A protein surface rich in polar and charged side chains is an awkward thing to bind. Water already satisfies its hydrogen bonds, and its long arginines and lysines lose freedom when held still, so a binder must repay both costs with well-placed contacts. The site considered here, on an ArsR family transcriptional regulator from Actinomycetes, poses this problem across helix, strand and loop, with a few aromatic and aliphatic groups among the polar ones.

The target sequence, which may be a single domain of the protein, is: MGEAAALLGAVADPIRLGLVRELAAVGEECVCNLNTTPPIPDNLLSYHLKVLRDAGLVTSERRGRWVHYRLAEGAFERLHAALPGSPTPQSKGCECDE

The starting design is an 80-residue minibinder: SIVVEKEEISLEEFMRILANSNISSESYEGAKDFVEMYMKDYADDVLLFLEKTEDGKKRLVVYIKDDDGKYGPQNSVELN

This is the structural model for those sequences.
């Protein structure tokens, strides 16, 4: 339960949600090409990426002088598992048969 | 901005300046994580500088050596 809350908390920020969506769309990206709205300083971007990495949602790899980021394997499955399941449909009879 | 002064500093000095800066805890954690990520396995590739620009502002800058042996800036923290 704590892991699910931590996972959801990691994406419950506009900057971090935007980063996750961008990485989902492009796959893997150099940190120099990551976009945020609004633009933020490098060290703050590093902070948000750290939060995502610590939550297990992204991984990083150094390639030359640049760090590249991608969604961690299974990240979407873990996000789905952190949400409650869809409600089971009940008989629609309000409180009565009619 | 044009850099007018550049001083190479140790990791200890980098962290001391960073800890004494008037920056947010998020900015501190981000800069720390970035430097530590490289220093763990790639310390020989890292140079740390305190820079002063023409307007009198200071910044900490992390330079990383690429596969060609050239150093380029990769992260920076503006100081107040």
């Amino acid at each position: 339960m704590g892991e699910a809350a931590a996972l959801l908390g990691a994406v419950a920020d506009p900057i971090r949600l935007g980063l996750v969506r961008e990485l989902a769309a492009v796959g893997e990206e150099c940190v120099c090409n990551l976009n945020t709205t609004p633009p933020i300083p490098d060290n703050l971007l590093s902070y948000h990426l750290k939060v995502l990495r610590d939550a297990g949602l992204v991984t990083s790899e150094r390639r030359g002088r640049w760090v590249h980021y991608r969604l961690a394997e299974g990240a979407f499955e873990r996000l789905h598992a952190a949400l409650p399941g869809s409600p089971t449909p009940q008989s629609k009879g309000c409180e009565c048969d009619e | 901005s044009i850099v007018v002064e550049k001083e190479e500093i140790s990791l200890e000095e980098f962290m001391r300046i960073l800890a004494n800066s008037n920056i947010s805890s998020e900015s501190y954690e981000g800069a720390k994580d970035f430097v530590e990520m490289y220093m763990k396995d790639y310390a020989d590739d890292v140079l740390l500088f305190l820079e002063k620009t023409e307007d009198g502002k200071k910044r900490l800058v992390v330079y990383i050596k690429d596969d060609d042996g050239k150093y380029g800036p990769q992260n920076s923290v503006e100081l107040n």

Every complex described here is a computed model, and every binding outcome is a prediction from such models, not a measurement.

At the outset, the binder's second helix lays Glu26 and Glu29 against target Tyr47 and reaches target Val67 with Met37. From the binder's fourth strand, Gln74 meets target Trp66, while Asn75 rests on target Asp42 and hydrogen-bonds to Ser46 and the backbone of Asn43. Each candidate makes one substitution in the best design so far, called the reference, and is judged against it.

The first candidate carries p.Ala31Leu in the binder's second helix, where alanine only grazes target Asn43. The substitution is predicted to improve binding greatly, and it enters the reference. Leucine is no more engaged with Asn43 than alanine was, so the contacts do not explain the gain. One possibility is that the larger hydrophobic side chain steadies the helix against the rest of the binder.

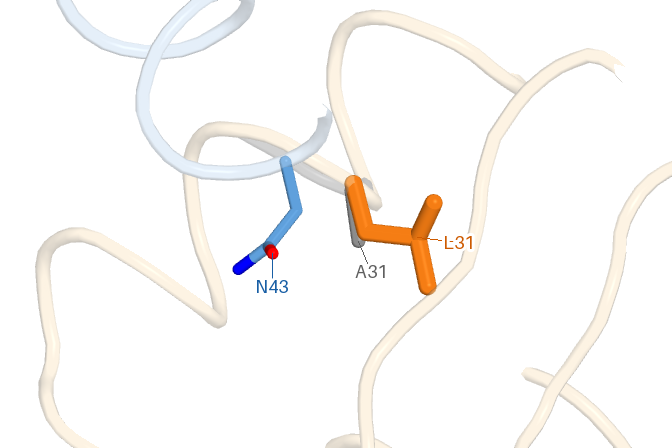
The binder's p.Ala31Leu beside target Asn43, with the old side chain in gray, the new one in orange and the target in blue. In every panel, a dashed line is a polar contact in that particular model; a bond that most other predictions lack is treated as absent in the text.

Farther along that helix, p.Tyr38Met replaces a tyrosine that lies against target Arg62 and Val67 and hydrogen-bonds to the backbone of Arg65. Binding is predicted to improve, and this candidate becomes the reference. Methionine gives up the bond to Arg65 but still rests on Arg62, to which it now makes a hydrogen bond through its own backbone. A flexible, slimmer side chain may let the helix settle against the arginine more comfortably than a rigid ring allows.

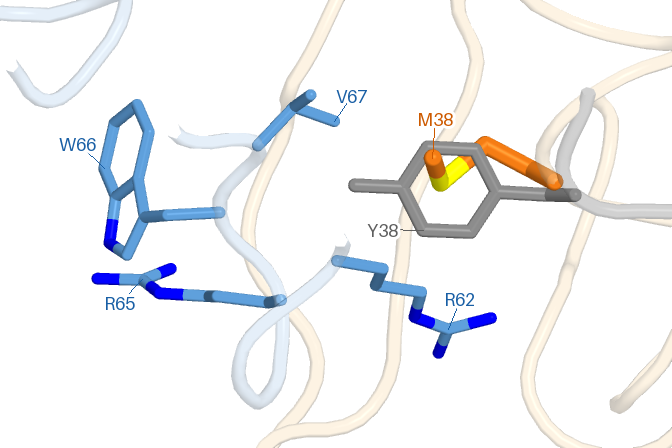
The binder's p.Tyr38Met with target Arg62, Arg65, Trp66 and Val67.

In the fourth strand, p.Val77Glu puts an acid in place of a valine that sits against target Asn43. This is predicted to impair binding severely, so valine stays. The glutamate forms a hydrogen bond to Asn43, but binder Ser27 loses one to the same residue. The new bond therefore looks like an exchange, probably made at the added cost of pulling a charged group out of water and giving up valine's packing.

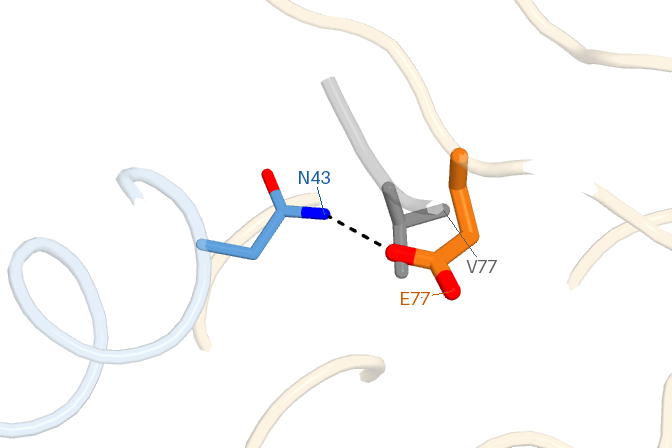
Binder position 77, showing p.Val77Glu and target Asn43.

Next door, p.Glu78Gln removes the charge from a strand residue with no lasting contact with the target. Predicted binding is essentially unchanged, and the reference is kept. Glutamine does not engage the target either. The backbone hydrogen bond from binder Met38 to target Arg62 disappears in this model, which cautions against attributing the earlier methionine gain to that bond alone.

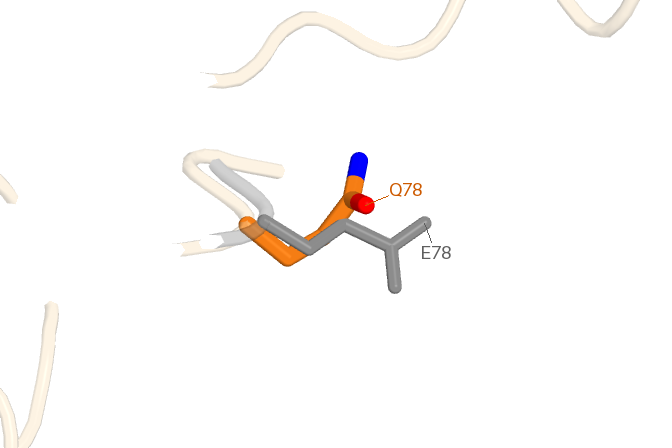
The binder's p.Glu78Gln, with no target residue near enough to draw.

The substitution p.Ser27Asp alters a serine in the second helix that hydrogen-bonds to target Asn43 through both its backbone and its side chain. It is predicted to impair binding and is set aside. Aspartate still bonds to Asn43, but the backbone interaction is gone. Serine's small hydroxyl probably permits a close approach that the bulkier, more strongly hydrated carboxylate cannot reproduce.

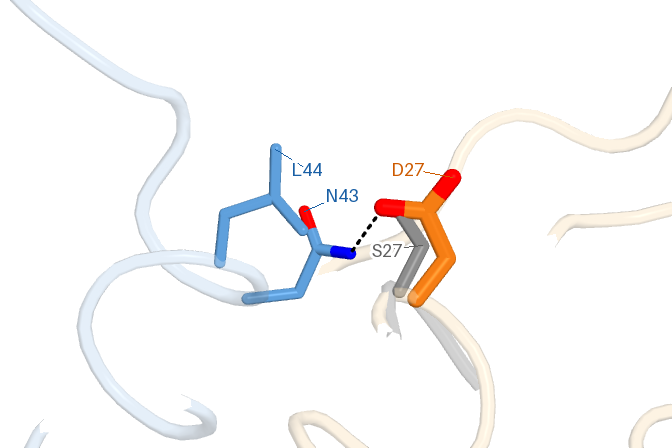
The binder's p.Ser27Asp alongside target Asn43 and Leu44.

Near the beginning of the same helix, p.Ser25Pro changes a residue that makes no regular contact with the target. The prediction is about level with the reference, which retains serine. Proline also stays clear of the target, and the bond from the binder's Met38 backbone to target Arg62 again drops out without evident cost. Proline is often tolerated in a helix's first turn, where its missing amide hydrogen matters little, and that may apply here.

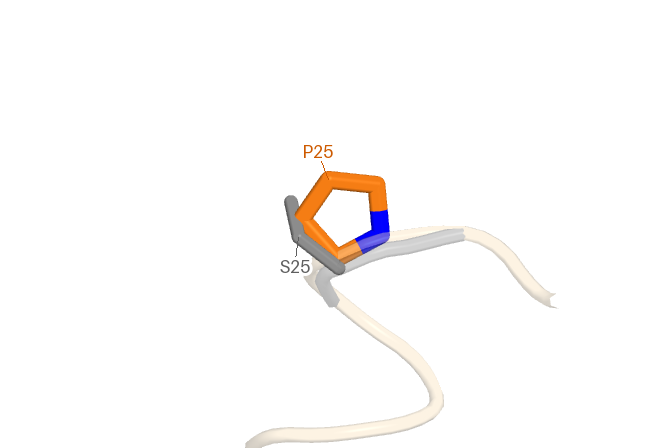
Binder position 25, showing p.Ser25Pro with no target residue in drawing range.

Binder Tyr42, in a loop, leans on target Arg62, and p.Tyr42Trp enlarges its ring system. This is predicted to leave binding much as it was, so it is not carried forward. Tryptophan leans on the same arginine. Both rings are electron-rich surfaces well suited to a positive guanidinium group, and the extra area apparently adds little.

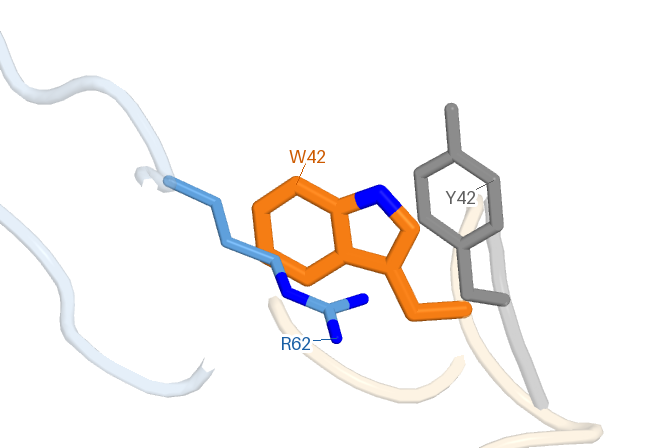
The binder's p.Tyr42Trp next to target Arg62.

In the third strand, p.Lys58Ile replaces a lysine that has no persistent partner on the target. The substitution is predicted to improve binding, and Ile58 joins Leu31 and Met38 in the reference. Isoleucine has no such partner either, so direct contact cannot account for the result. Side chains branched at the beta carbon favor strands, and this one may firm up the sheet that presents other residues to the target. In the updated reference, binder Met38 touches target Val67 as well as Arg62.

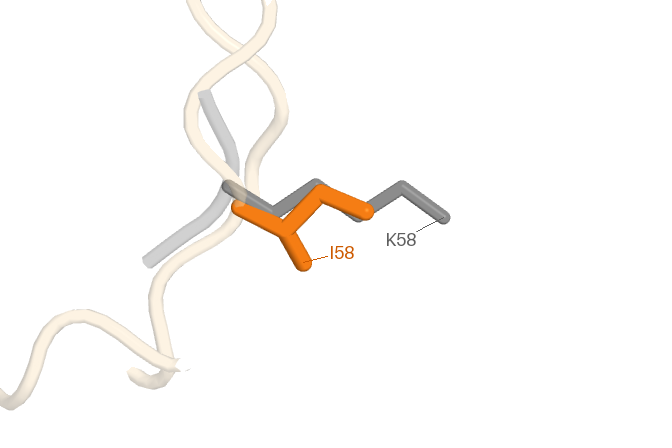
The binder's p.Lys58Ile, with no target residue close enough to appear.

With p.Val77Asn, the strand valine resting on target Asn43 gives way to a neutral amide. The change is predicted to impair binding, and the reference stands. Asparagine hydrogen-bonds to Asn43, as does the backbone of binder Ser76, but binder Ser27 loses its backbone and side-chain bonds to that residue. Glutamate disturbed Ser27 too, which suggests that polar groups at position 77 compete for Asn43, whereas valine supports the existing arrangement. The absence of a charge may be why asparagine costs less.

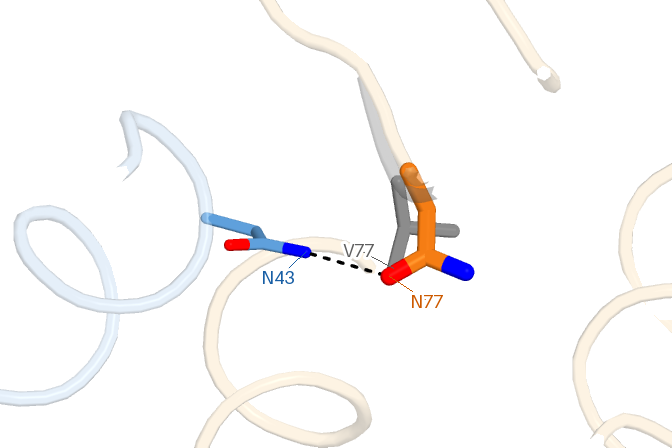
Binder position 77, showing p.Val77Asn and target Asn43.

The substitution p.Asp33Glu adds a methylene to a second-helix residue that lies against target Lys50 and forms a salt bridge with Arg53. It is predicted to impair binding, so aspartate remains. Glutamate preserves those interactions, yet elsewhere binder Ser27 loses a hydrogen bond to target Asn43, and binder Met38 parts from target Val67. Since these residues flank position 33 along the helix, accommodating the longer acid may nudge the whole helix out of place.

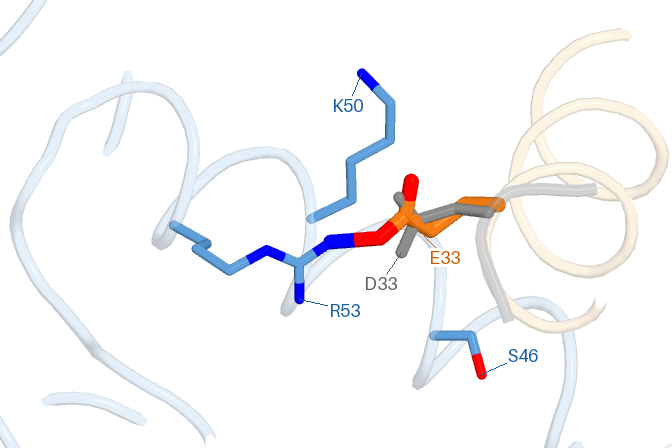
The binder's p.Asp33Glu with target Ser46, Lys50 and Arg53.

Binder Ile64, in the third strand, rests against target Arg65, and p.Ile64Gln makes it polar. Binding is predicted to be impaired, and the candidate is dropped. Glutamine only brushes target Arg62 and Arg65. Although binder Asn75 gains packing against target Asn43, the salt bridge from binder Asp45 to Arg62 is lost, as are the contacts of binder Met38 with target Val67 and binder Gln74 with Arg65. Arginine has a hydrocarbon stem below its charged tip, and isoleucine may give that stem a firm surface that helps organize the surrounding contacts.

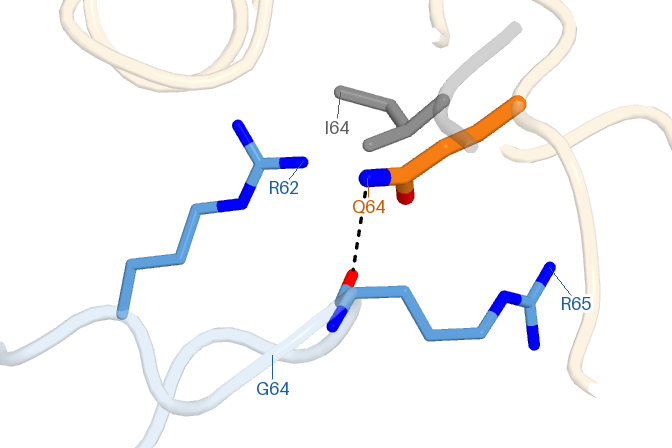
The binder's p.Ile64Gln among target Arg62, Gly64 and Arg65.

In the second helix, p.Gly30Ser adds a small side chain where glycine lightly touches target Asn43, Ser46 and Tyr47. The predicted effect is a large impairment of binding, and glycine is retained. The modeling yields no reliable placement of this binder on the target, so there are no new contacts to interpret. A likely explanation is that the helix passes too close to the target here to leave room for a side chain.

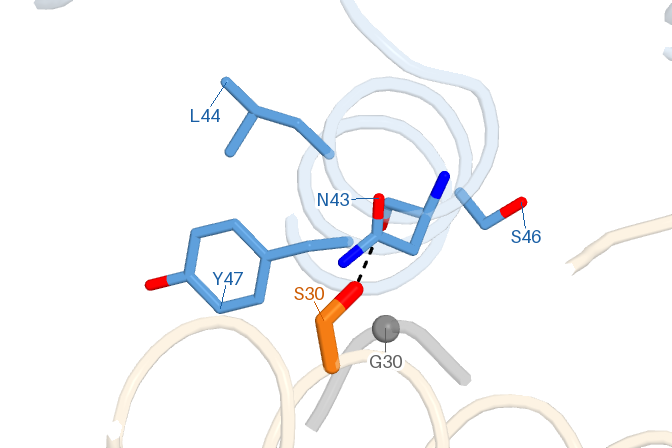
The binder's p.Gly30Ser with target Asn43, Leu44, Ser46 and Tyr47.

At the same glycine, skimming target Asn43, Ser46 and Tyr47, p.Gly30Tyr introduces an aromatic ring. This too is predicted to impair binding sharply and is not kept. Again no trustworthy bound arrangement emerges. That a small side chain and a large one both fare so poorly supports the inference that glycine is valuable for the space it leaves. Light contact need not mean that there is a cavity to fill.

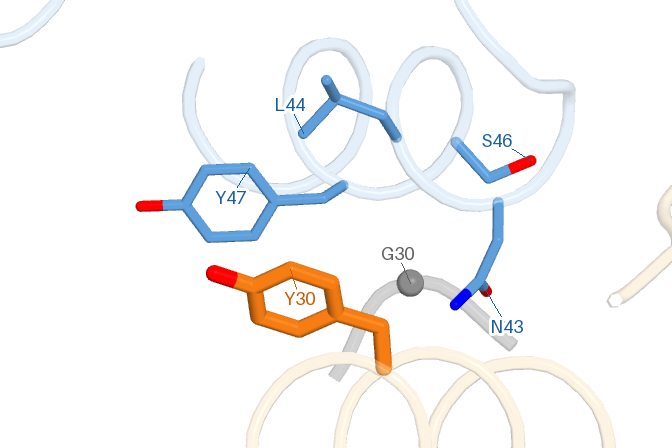
The binder's p.Gly30Tyr with target Asn43, Leu44, Ser46 and Tyr47.

The substitution p.Asp66Gln neutralizes and lengthens a third-strand residue that sits against target Arg65 in the reference. It is predicted to impair binding greatly, so aspartate stays. Glutamine makes only glancing contact with Arg65, and binder Met38 leaves target Val67, while binder Asn75 gains packing on target Asn43. The aspartate is not modeled in a salt bridge, but its negative charge may still help attract this arginine-rich patch. Charge and shape change together here, so their effects cannot be separated.

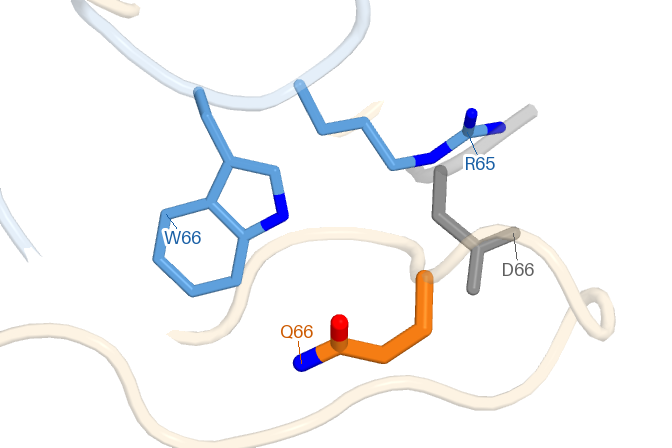
The binder's p.Asp66Gln beside target Arg65 and Trp66.

Another candidate brings back p.Ser27Asp, now in the reference containing Ile58, where serine still holds target Asn43 by backbone and side chain. Once more the substitution is predicted to impair binding, and serine is kept. As before, aspartate hydrogen-bonds to Asn43 without the backbone interaction. Agreement across the two backgrounds suggests that the preference comes from local geometry.

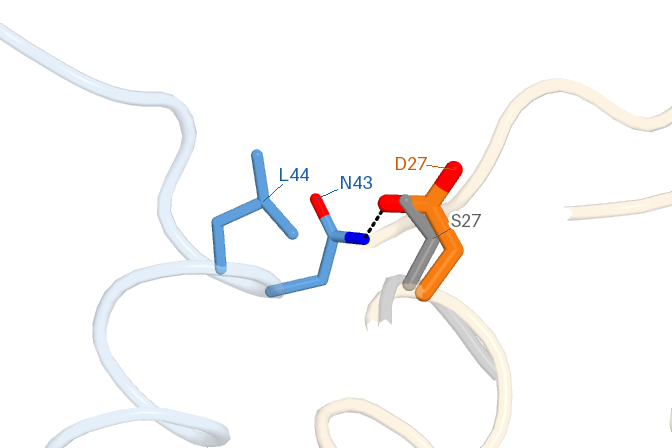
Binder position 27, showing p.Ser27Asp with target Asn43 and Leu44.

With p.Tyr42Phe, the loop tyrosine that leans on target Arg62 loses its hydroxyl. This is predicted to impair binding, and the reference is unchanged. Phenylalanine scarcely reaches the arginine. Because tryptophan was tolerated, the hydroxyl itself is unlikely to be essential. More plausibly, tyrosine and tryptophan both offer the reach or polarity needed to stay against Arg62, and a plain phenyl ring does not.

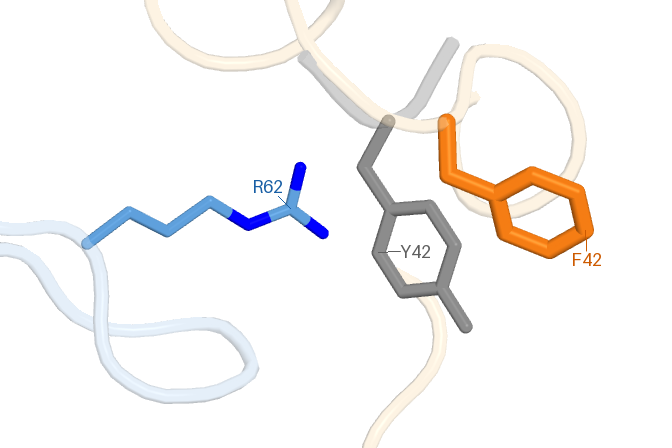
The binder's p.Tyr42Phe next to target Arg62.

The best design overall combines p.Ala31Leu, p.Tyr38Met and p.Lys58Ile. Together they are predicted to improve binding greatly over the start, and the interface is modeled with confidence.

Its sequence is: SIVVEKEEISLEEFMRILANSNISSESYEGLKDFVEMMMKDYADDVLLFLEKTEDGKIRLVVYIKDDDGKYGPQNSVELN

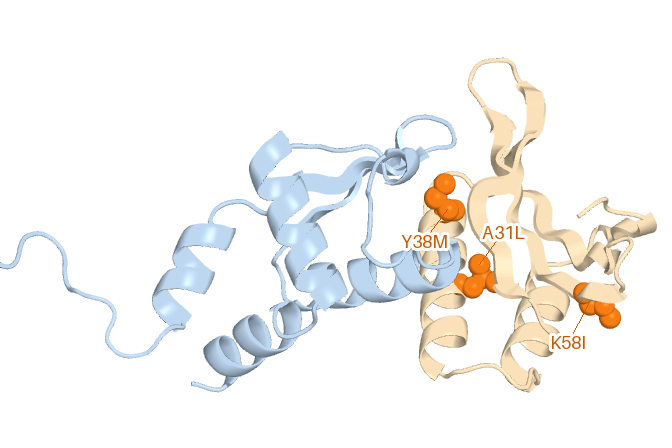
The whole final complex, with the target in pale blue, the binder in pale orange and the side chains that differ from the start as orange spheres.

The predictions favor a binder that fits closely around target Asn43. On the binder, that means glycine at 30, a small hydrogen-bonding serine at 27 and a nonpolar valine at 77, with the short aspartate at 33 pairing with target Arg53. Against target Arg62 and Arg65, they favor methionine at binder position 38, tyrosine or tryptophan at 42, hydrophobic isoleucine at 64 and acidic aspartate at 66. Binder Glu26, Glu29, Met37, Asp45, Gln74 and Asn75 complete the modeled interface, though their preferences are untested. Leucine at 31 and isoleucine at 58 are favored despite little or no target contact, perhaps because they support the fold.

The same predictions argue against adding a side chain at binder position 30, putting polar residues at 64 or 77, lengthening the acid at 33, or using aspartate at 27, phenylalanine at 42 or glutamine at 66. Around target Asn43 in particular, they favor preserving the existing hydrogen bonds over adding new ones that displace them.